The target was the bacterial S-adenosylmethionine decarboxylase proenzyme.

Target sequence: MHLVIDGYGGDIAKMWDEDLVRKFLYQYPDSLDMTRITEPKVLKYEAPKNEDSGVSGFVIIAESHISIHTFPRKDYINIDIFSCRSFNHELALEDVKESFGLTEVKTWLLDRGLEWLDERQGLAEAQDQRAALEARGPGNHRA

Starting nanobody, numbered sequentially along the chain: EVQLVESGGGLVQAGGSLRLSCVASGITDGLRSMAWYRQPPGNERDWVATINSAGTNYADSVKGRFTVSRDNAKNTLYLQMNSLEPEDTATYYCWDFNHFIWGQGTLVTVSS

Predicted starting complex, target first:
């Protein structure tokens, strides 16, 4: 499951706050029952073109990642939540909106993992597997 | 200044119940996304549950036994803990995803 979020109208002070973005990436995977396997990597980028400046960060979780890129001068943030497992994407969207004060969002929910070894069987199995994952919801399988 | 204060911890026998509270002060617009964590003695903090306006999510170890809820009129987050086990012994903390702060914690001890 891959939730892609374009956010607008956010809290500008938060979007410049490197430590706040780091804290979000550190704590938030737990709320989706995901296991963080690295420390978050976060930096503030002062771009040559000032409007492209912002904070960028990512964290690697078991079998996936979460990334954040802020563009405070453009009133824009993008957030990418990717997991090979189903997760509560409605909860995730609200957590992101509330954490960054977003007033408007545009979202995509993508099914990924359509690679297959046999075109006929692999596609059918992938579709069945995704349906089963969505029906079960997020599972806790961390160490 | 926003502050979180947990309460309701104590000593309880296995199979018992407790209700924890987390009171947020300095908040004017009600609670946002909130979580409960616990820290067993000598261990790292473990996630327990999250609540926001869209719903709730629970760690597998507490699902079906614990219920998170909130009362925005009182700026209070709750954790109802039923069927307590010795493994639930921990200091319980609330976390605020809007202000990125912890409470001070409340100790729960479950005796066998």
């Amino acid at each position: 499951m891959h939730l892609v979020i374009d956010g607008y109208g956010g809290d500008i002070a938060k979007m410049w706050d490197e430590d706040l973005v780091r804290k979000f990436l550190y704590q938030y995977p737990d709320s989706l029952d995901m296991t963080r396997i690295t420390e978050p990597k976060v930096l503030k980028y002062e771009a040559p073109k000032n409007e492209d400046s912002g904070v960028s960060g990512f964290v690697i979780i078991a079998e996936s990642h979460i990334s954040i890129h802020t563009f405070p001068r453009k009133d824009y943030i993008n957030i990418d939540i990717f997991s090979c497992r189903s997760f509560n994407h409605e909860l995730a969207l609200e957590d992101v909106k509330e954490s960054f004060g977003l007033t408007e969002v545009k979202t995509w929910l993508l099914d990924r993992g359509l690679e297959w070894l046999d075109e006929r069987q692999g596609l059918a199995e992938a579709q069945d597997q995704r349906a089963a994952l969505e029906a079960r919801g997020p599972g806790n399988h961390r160490a | 200044e926003v502050q979180l204060v947990e309460s309701g911890g104590g000593l309880v026998q296995a199979g018992g119940s407790l209700r924890l509270s987390c009171v947020a002060s300095g908040i004017t617009d009600g609670l946002r996304s909130m979580a409960w964590y616990r820290q067993p003695p000598g261990n790292e903090r473990d996630w327990v549950a999250t609540i926001n306006s869209a719903g709730t999510n629970y760690a597998d170890s507490v699902k079906g036994r614990f219920t998170v809820s909130r009362d925005n009129a009182k700026n209070t987050l709750y954790l109802q803990m039923n069927s307590l086990e010795p493994e639930d012994t921990a200091t319980y903390y609330c976390w605020d995803f809007n202000h990125f702060i912890w409470g001070q914690g409340t100790l729960v001890t479950v005796s066998s």

All structures and effects described here came from computational prediction, and none was confirmed by experiment.

The first trial put glutamine in place of the binder's Asn52, in CDR2, and predicted affinity decreased sharply. Asn52 had lain against target Leu91 and Glu94, hydrogen-bonding to Asp95 and the backbone of Leu91. The variant could not be placed reliably on the target. Glutamine carries the same amide one carbon farther out, so the site probably depended on the shorter reach. The starting design remained the running best.

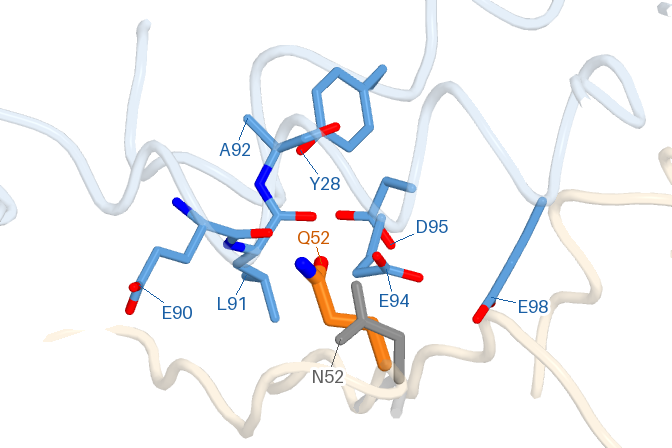
Glutamine in place of Asn52, overlaid on the earlier pose, with the old side chain gray, the new one orange and target residues, including Leu91, Glu94 and Asp95, blue. The close-ups each come from a single predicted structure, whose polar contacts are dashed; the text counts only contacts that most of the models share.

With valine in place of Gly55, also in CDR2, the second trial made the modelled interaction stronger. Glycine had only grazed target Leu91, whereas valine packed against it, plausibly burying more of that nonpolar side chain. Nearby, binder Ser53 gained a backbone hydrogen bond to target Glu98, and binder Asn52 lost its packing on Leu91. Val55 was carried forward.

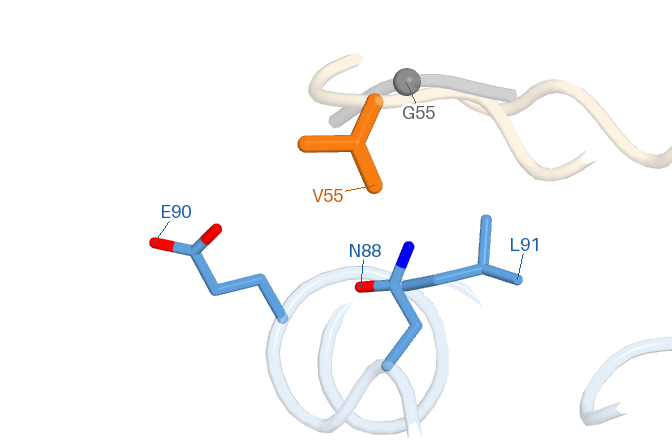
Valine in place of Gly55, beside target Asn88, Glu90 and Leu91.

The third trial, leucine in place of Phe97 in CDR3, was predicted to destabilize the complex. Phenylalanine had rested on target Gln27 and Tyr28, with a backbone hydrogen bond to Ser99; leucine kept only the Tyr28 contact. Binder Tyr37 and Asn98 each lost a hydrogen bond, while Ser33 and Thr56 each gained one. In this setting the smaller side chain apparently filled the site less well, and Phe97 stayed.

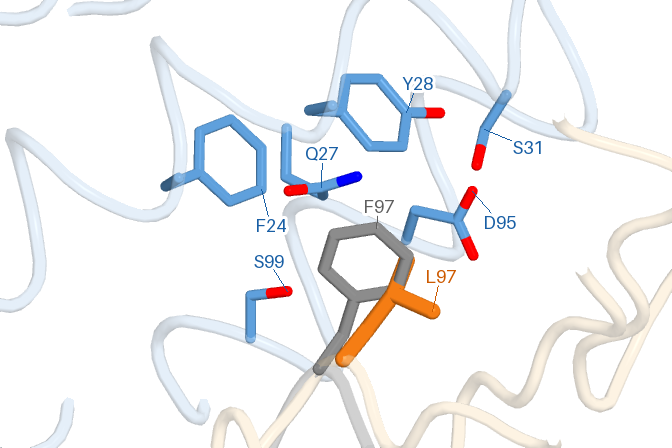
Leucine in place of Phe97, among target Phe24, Gln27, Tyr28 and Ser99.

The fourth trial combined tyrosine in place of Ser33, leucine in place of Asn52, threonine in place of Asn57 and aspartate in place of Asn98. The modelled interaction became much weaker. In the running best, Ser33 in CDR1 and Asn52 had hydrogen-bonded to target Asp95, Asn57 to the backbone of target Ser31, and Asn98 to target Lys14. No dependable binding geometry emerged, perhaps because polar contacts in all three loops were disturbed together, but no single replacement could be blamed.

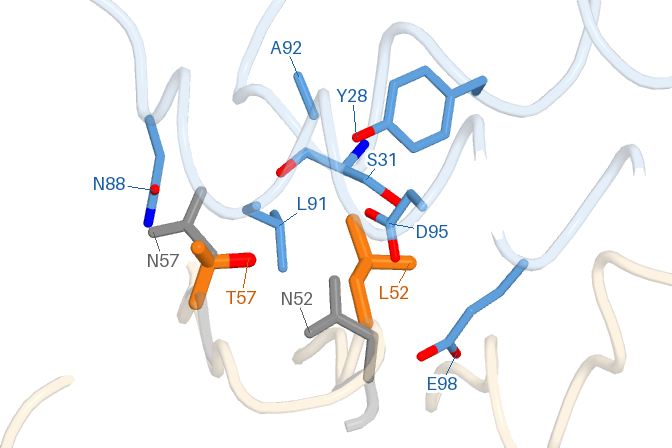
Leucine in place of Asn52 and threonine in place of Asn57, overlaid on the earlier pose near target Ser31, Leu91 and Asp95.

In the fifth trial, tyrosine in place of Arg32, aspartate in place of Ser53, alanine in place of Val55 and tyrosine in place of Trp95 greatly decreased predicted affinity. The original residues had engaged target Glu98, Glu94, Leu91 and Gln27, respectively, and the variant's position on the target was uncertain. Removing a positive charge and adding a negative one beside two glutamates may have contributed, although the replacements' effects could not be separated.

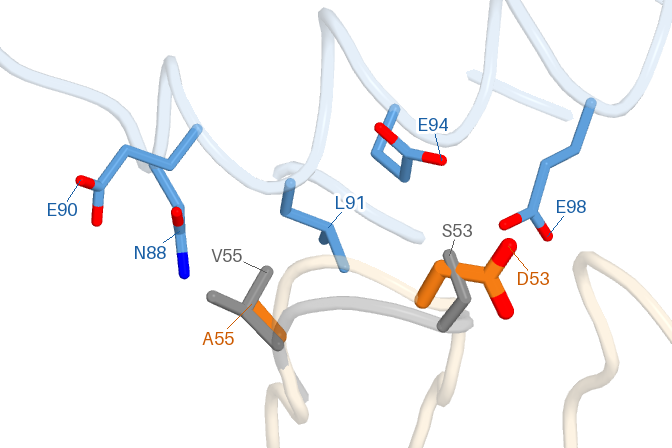
Aspartate in place of Ser53 and alanine in place of Val55, overlaid on the earlier pose near target Leu91, Glu94 and Glu98.

Alanine in place of Ser53, alone in the sixth trial, was predicted to destabilize the complex severely. This CDR2 serine had hydrogen-bonded to target Glu94 and Glu98, and without it the binder found no convincing placement. Since alanine differs only by lacking the hydroxyl, that donor seemed important for engaging the two carboxylates. Ser53 was retained.

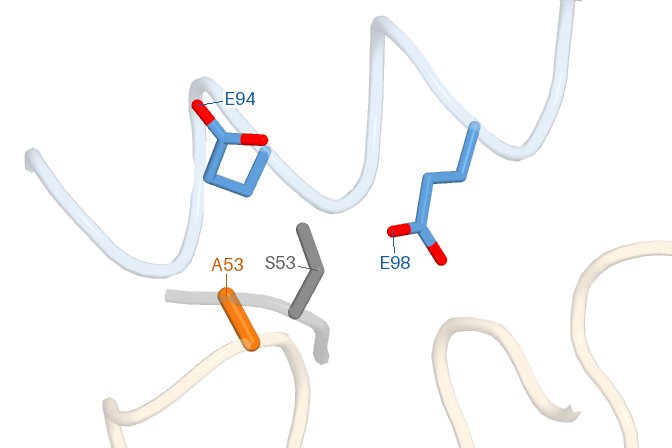
Alanine in place of Ser53, next to target Glu94 and Glu98.

The seventh trial put glutamine in place of Trp95, in CDR3, and the modelled interaction got far weaker. Tryptophan had packed against target Gln27. Glutamine hydrogen-bonded to it instead, but binder Tyr37 lost its bonds to both the side chain and backbone of Gln27, and binder Ser33 stopped packing on target Asp95. The broad ring probably supported neighbouring contacts in a way that one new hydrogen bond could not, and it was kept.

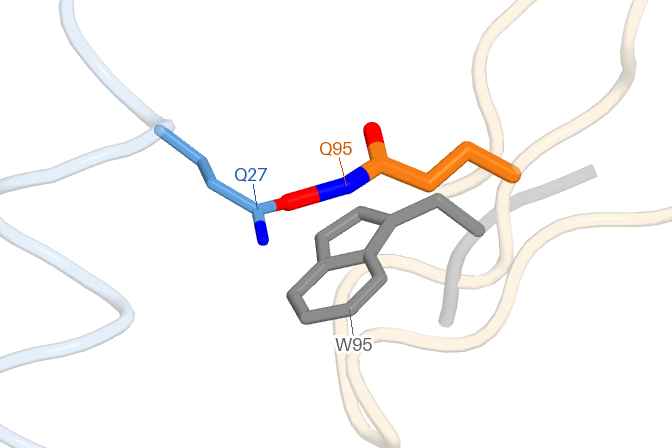
Glutamine in place of Trp95, beside target Gln27.

The eighth trial brought serine in place of Thr50, aspartate in place of Ser53, tyrosine in place of Phe97 and valine in place of Phe100. Predicted affinity fell steeply. Thr50 had hydrogen-bonded to target Ser31, while the two CDR3 phenylalanines had covered target Leu20, Lys23, Phe24, Gln27 and Tyr28. The new contacts could not be established. Losing the Ser53 hydroxyl might have sufficed, given the alanine result, so little could be concluded about the other replacements.

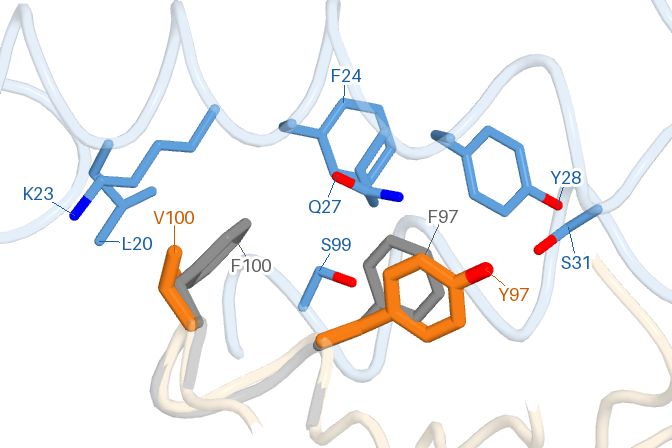
Tyrosine in place of Phe97 and valine in place of Phe100, overlaid on the earlier pose near target Leu20, Phe24 and Tyr28.

Lysine in place of Arg32, threonine in place of Asn52, tyrosine in place of Ala54 and aspartate in place of Asn98 made up the ninth trial, which greatly weakened the modelled interaction. The first three positions had contacted the target helix running through Leu91, Glu94, Asp95 and Glu98, and the fourth had reached target Lys14. The variant's pose was unreliable. Loss of the Asn52 amide was one plausible cause among several, and the running best still differed from the start only by Val55.

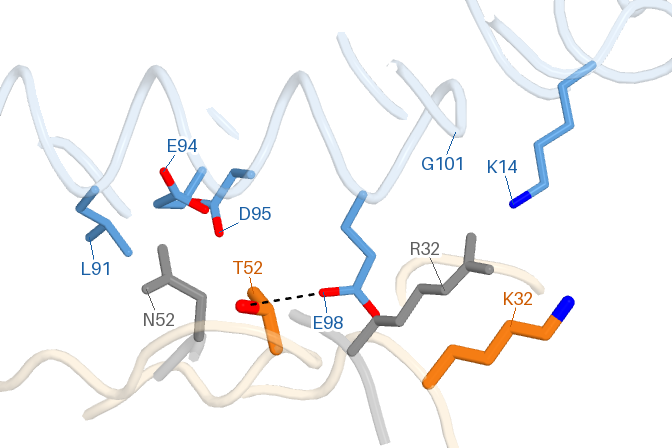
Threonine in place of Asn52 and lysine in place of Arg32, with target Leu91, Asp95 and Glu98.

The tenth trial placed tyrosine in place of His99, in CDR3, and predicted affinity increased. Neither residue touched the target consistently, so the contacts did not explain the gain. Tyr99 joined Val55 in the running best.

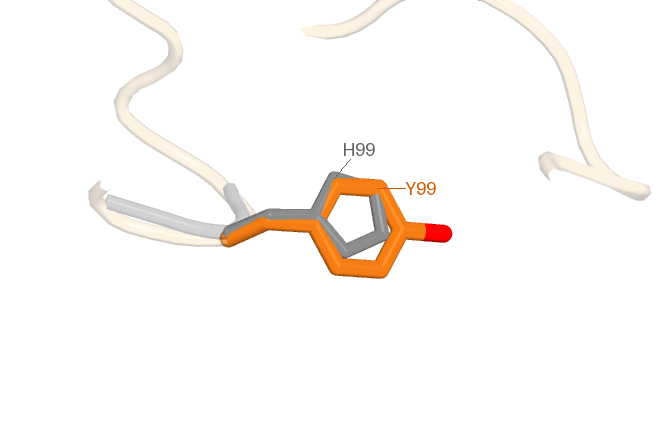
Tyrosine in place of His99, with no target residue near enough to be drawn.

The eleventh trial repeated leucine in place of Phe97, now alongside Tyr99, and the decrease in predicted affinity was large. Leucine preserved the packing on target Tyr28 and the backbone hydrogen bond to target Ser99, and binder Ser33 gained a bond to target Glu98. As before, packing on target Gln27 was lost with no new packing to offset it. That may explain the direction of the change, though not its greater size. Phe97 again stayed.

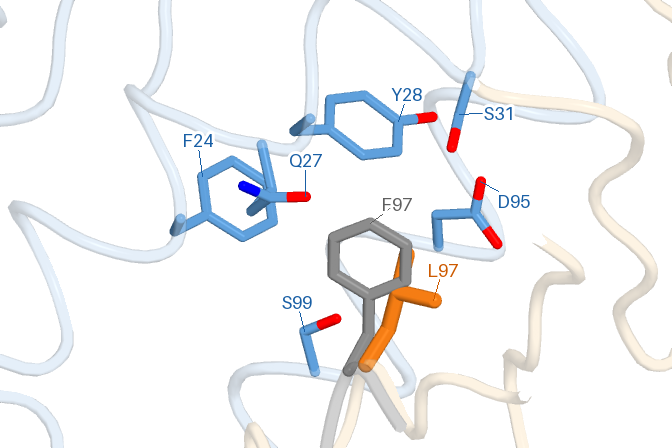
Leucine in place of Phe97, near target Gln27, Tyr28 and Ser99.

For the twelfth trial, glutamate in place of Arg32, glycine in place of Asn52, tyrosine in place of Trp95 and asparagine in place of Phe100 were together predicted to destabilize the complex strongly. No trustworthy pose was obtained. Judging from the old contacts, the set put an acid beside target Glu98, removed the amide bonded to target Asp95 and reduced aromatic cover over target Leu20, Phe24 and Gln27. Any of these could have mattered, and none was kept.

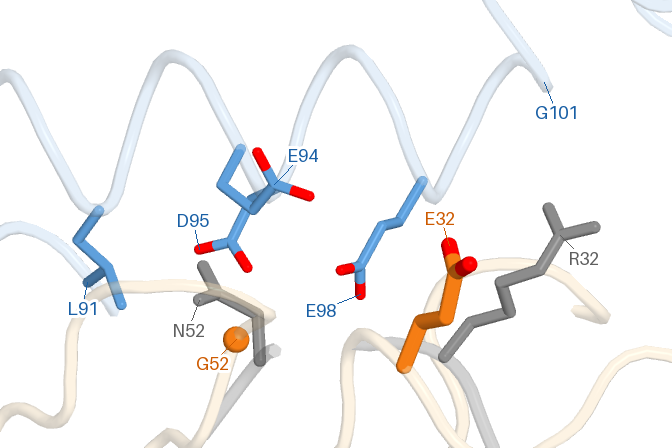
Glycine in place of Asn52 and glutamate in place of Arg32, overlaid on the earlier pose near target Glu94, Asp95 and Glu98.

The thirteenth trial used phenylalanine in place of Arg32, aspartate in place of Asn52, leucine in place of Phe97 and glycine in place of Phe100. The modelled interaction was far weaker than that of the running best, with no well-defined binding arrangement. Aspartate would have faced target Glu94 and Asp95 with a like charge, and glycine offered no side chain to target Leu20, Lys23 and Phe24. Both were reasonable suspects, but neither was tested alone.

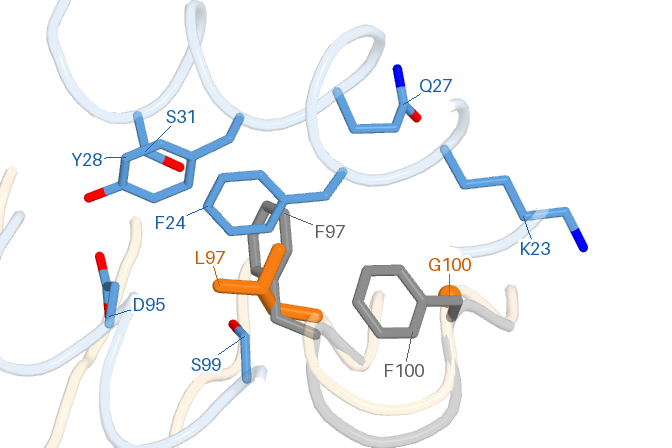
Leucine in place of Phe97 and glycine in place of Phe100, overlaid on the earlier pose near target Lys23, Phe24 and Tyr28.

The fourteenth trial combined isoleucine in place of Thr28, valine in place of Ala54, leucine in place of Phe97 and arginine in place of Asn98. Together they were predicted to stabilize the complex. Binder position 28, in CDR1, made no lasting contact either way, and Val54 packed on target Glu94 as alanine had. Arg98 gave up the hydrogen bonds to target Lys14 without finding a steady partner. Leu97 lost target Gln27 and Ser99 but now reached Phe24 and Asp95 as well as Tyr28.

Elsewhere, binder Asn52 and Asn57 gained packing on target Leu91 and Asn88, respectively, while binder Ser33 and Tyr37 lost some contacts. Leucine's different seating may explain why it was tolerated here after weakening the modelled interaction twice alone, but no one replacement could be credited. All four entered the running best.

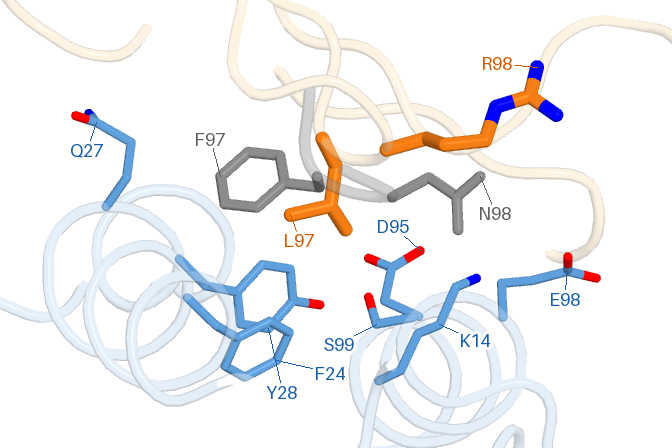
Leucine in place of Phe97 and arginine in place of Asn98, with target Lys14, Phe24, Tyr28 and Asp95.

Lysine in place of Arg32, in the fifteenth trial, left predicted affinity essentially unchanged. Both side chains lay against target Glu98 and formed a salt bridge with it, suggesting that either long, positively charged residue suited this CDR1 position. Arg32 was retained.

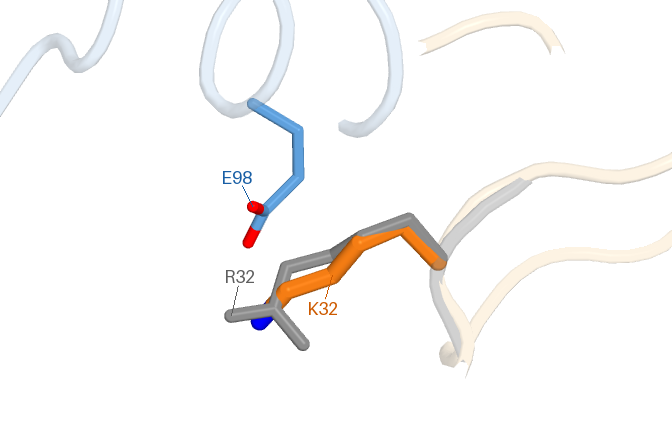
Lysine in place of Arg32, beside target Glu98.

The overall best design came from the fourteenth trial. It carried Ile28, Val54, Val55, Leu97, Arg98 and Tyr99, and had a confidently modelled interface with predicted affinity far above that of the start.

Final sequence: EVQLVESGGGLVQAGGSLRLSCVASGIIDGLRSMAWYRQPPGNERDWVATINSVVTNYADSVKGRFTVSRDNAKNTLYLQMNSLEPEDTATYYCWDLRYFIWGQGTLVTVSS

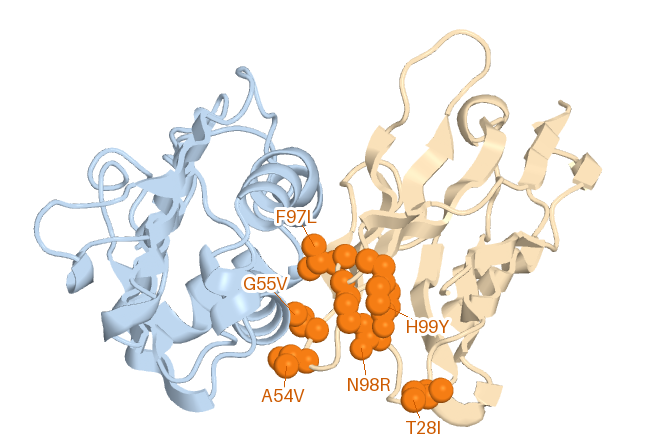
The whole final complex, with the target pale blue, the binder pale orange and side chains that differ from the start as orange spheres.

The predictions favored a binder that met two helical surfaces with different chemistry. Against target Glu94, Asp95 and Glu98, they favored short, neutral hydrogen-bonding side chains, most clearly binder Asn52 and Ser53, accompanied by Ser33 and by arginine or lysine at position 32. Valine at binder position 55 supplied nonpolar cover for target Leu91. Against the target stretch from Leu20 to Ser31, they favored large packing residues: binder Trp95, Phe100 and phenylalanine at position 97, where leucine served only alongside the other replacements of the fourteenth trial. Binder Thr50 and framework residues Tyr37, Trp47 and Trp102 completed that face, although they, like Ser33 and Phe100, were never varied alone.

The predictions argued against lengthening binder Asn52, removing the Ser53 hydroxyl or trading the Trp95 ring for an amide. Acidic residues facing the acidic helix and small residues at binder position 100 also appeared unfavorable, though that evidence came only from combined replacements.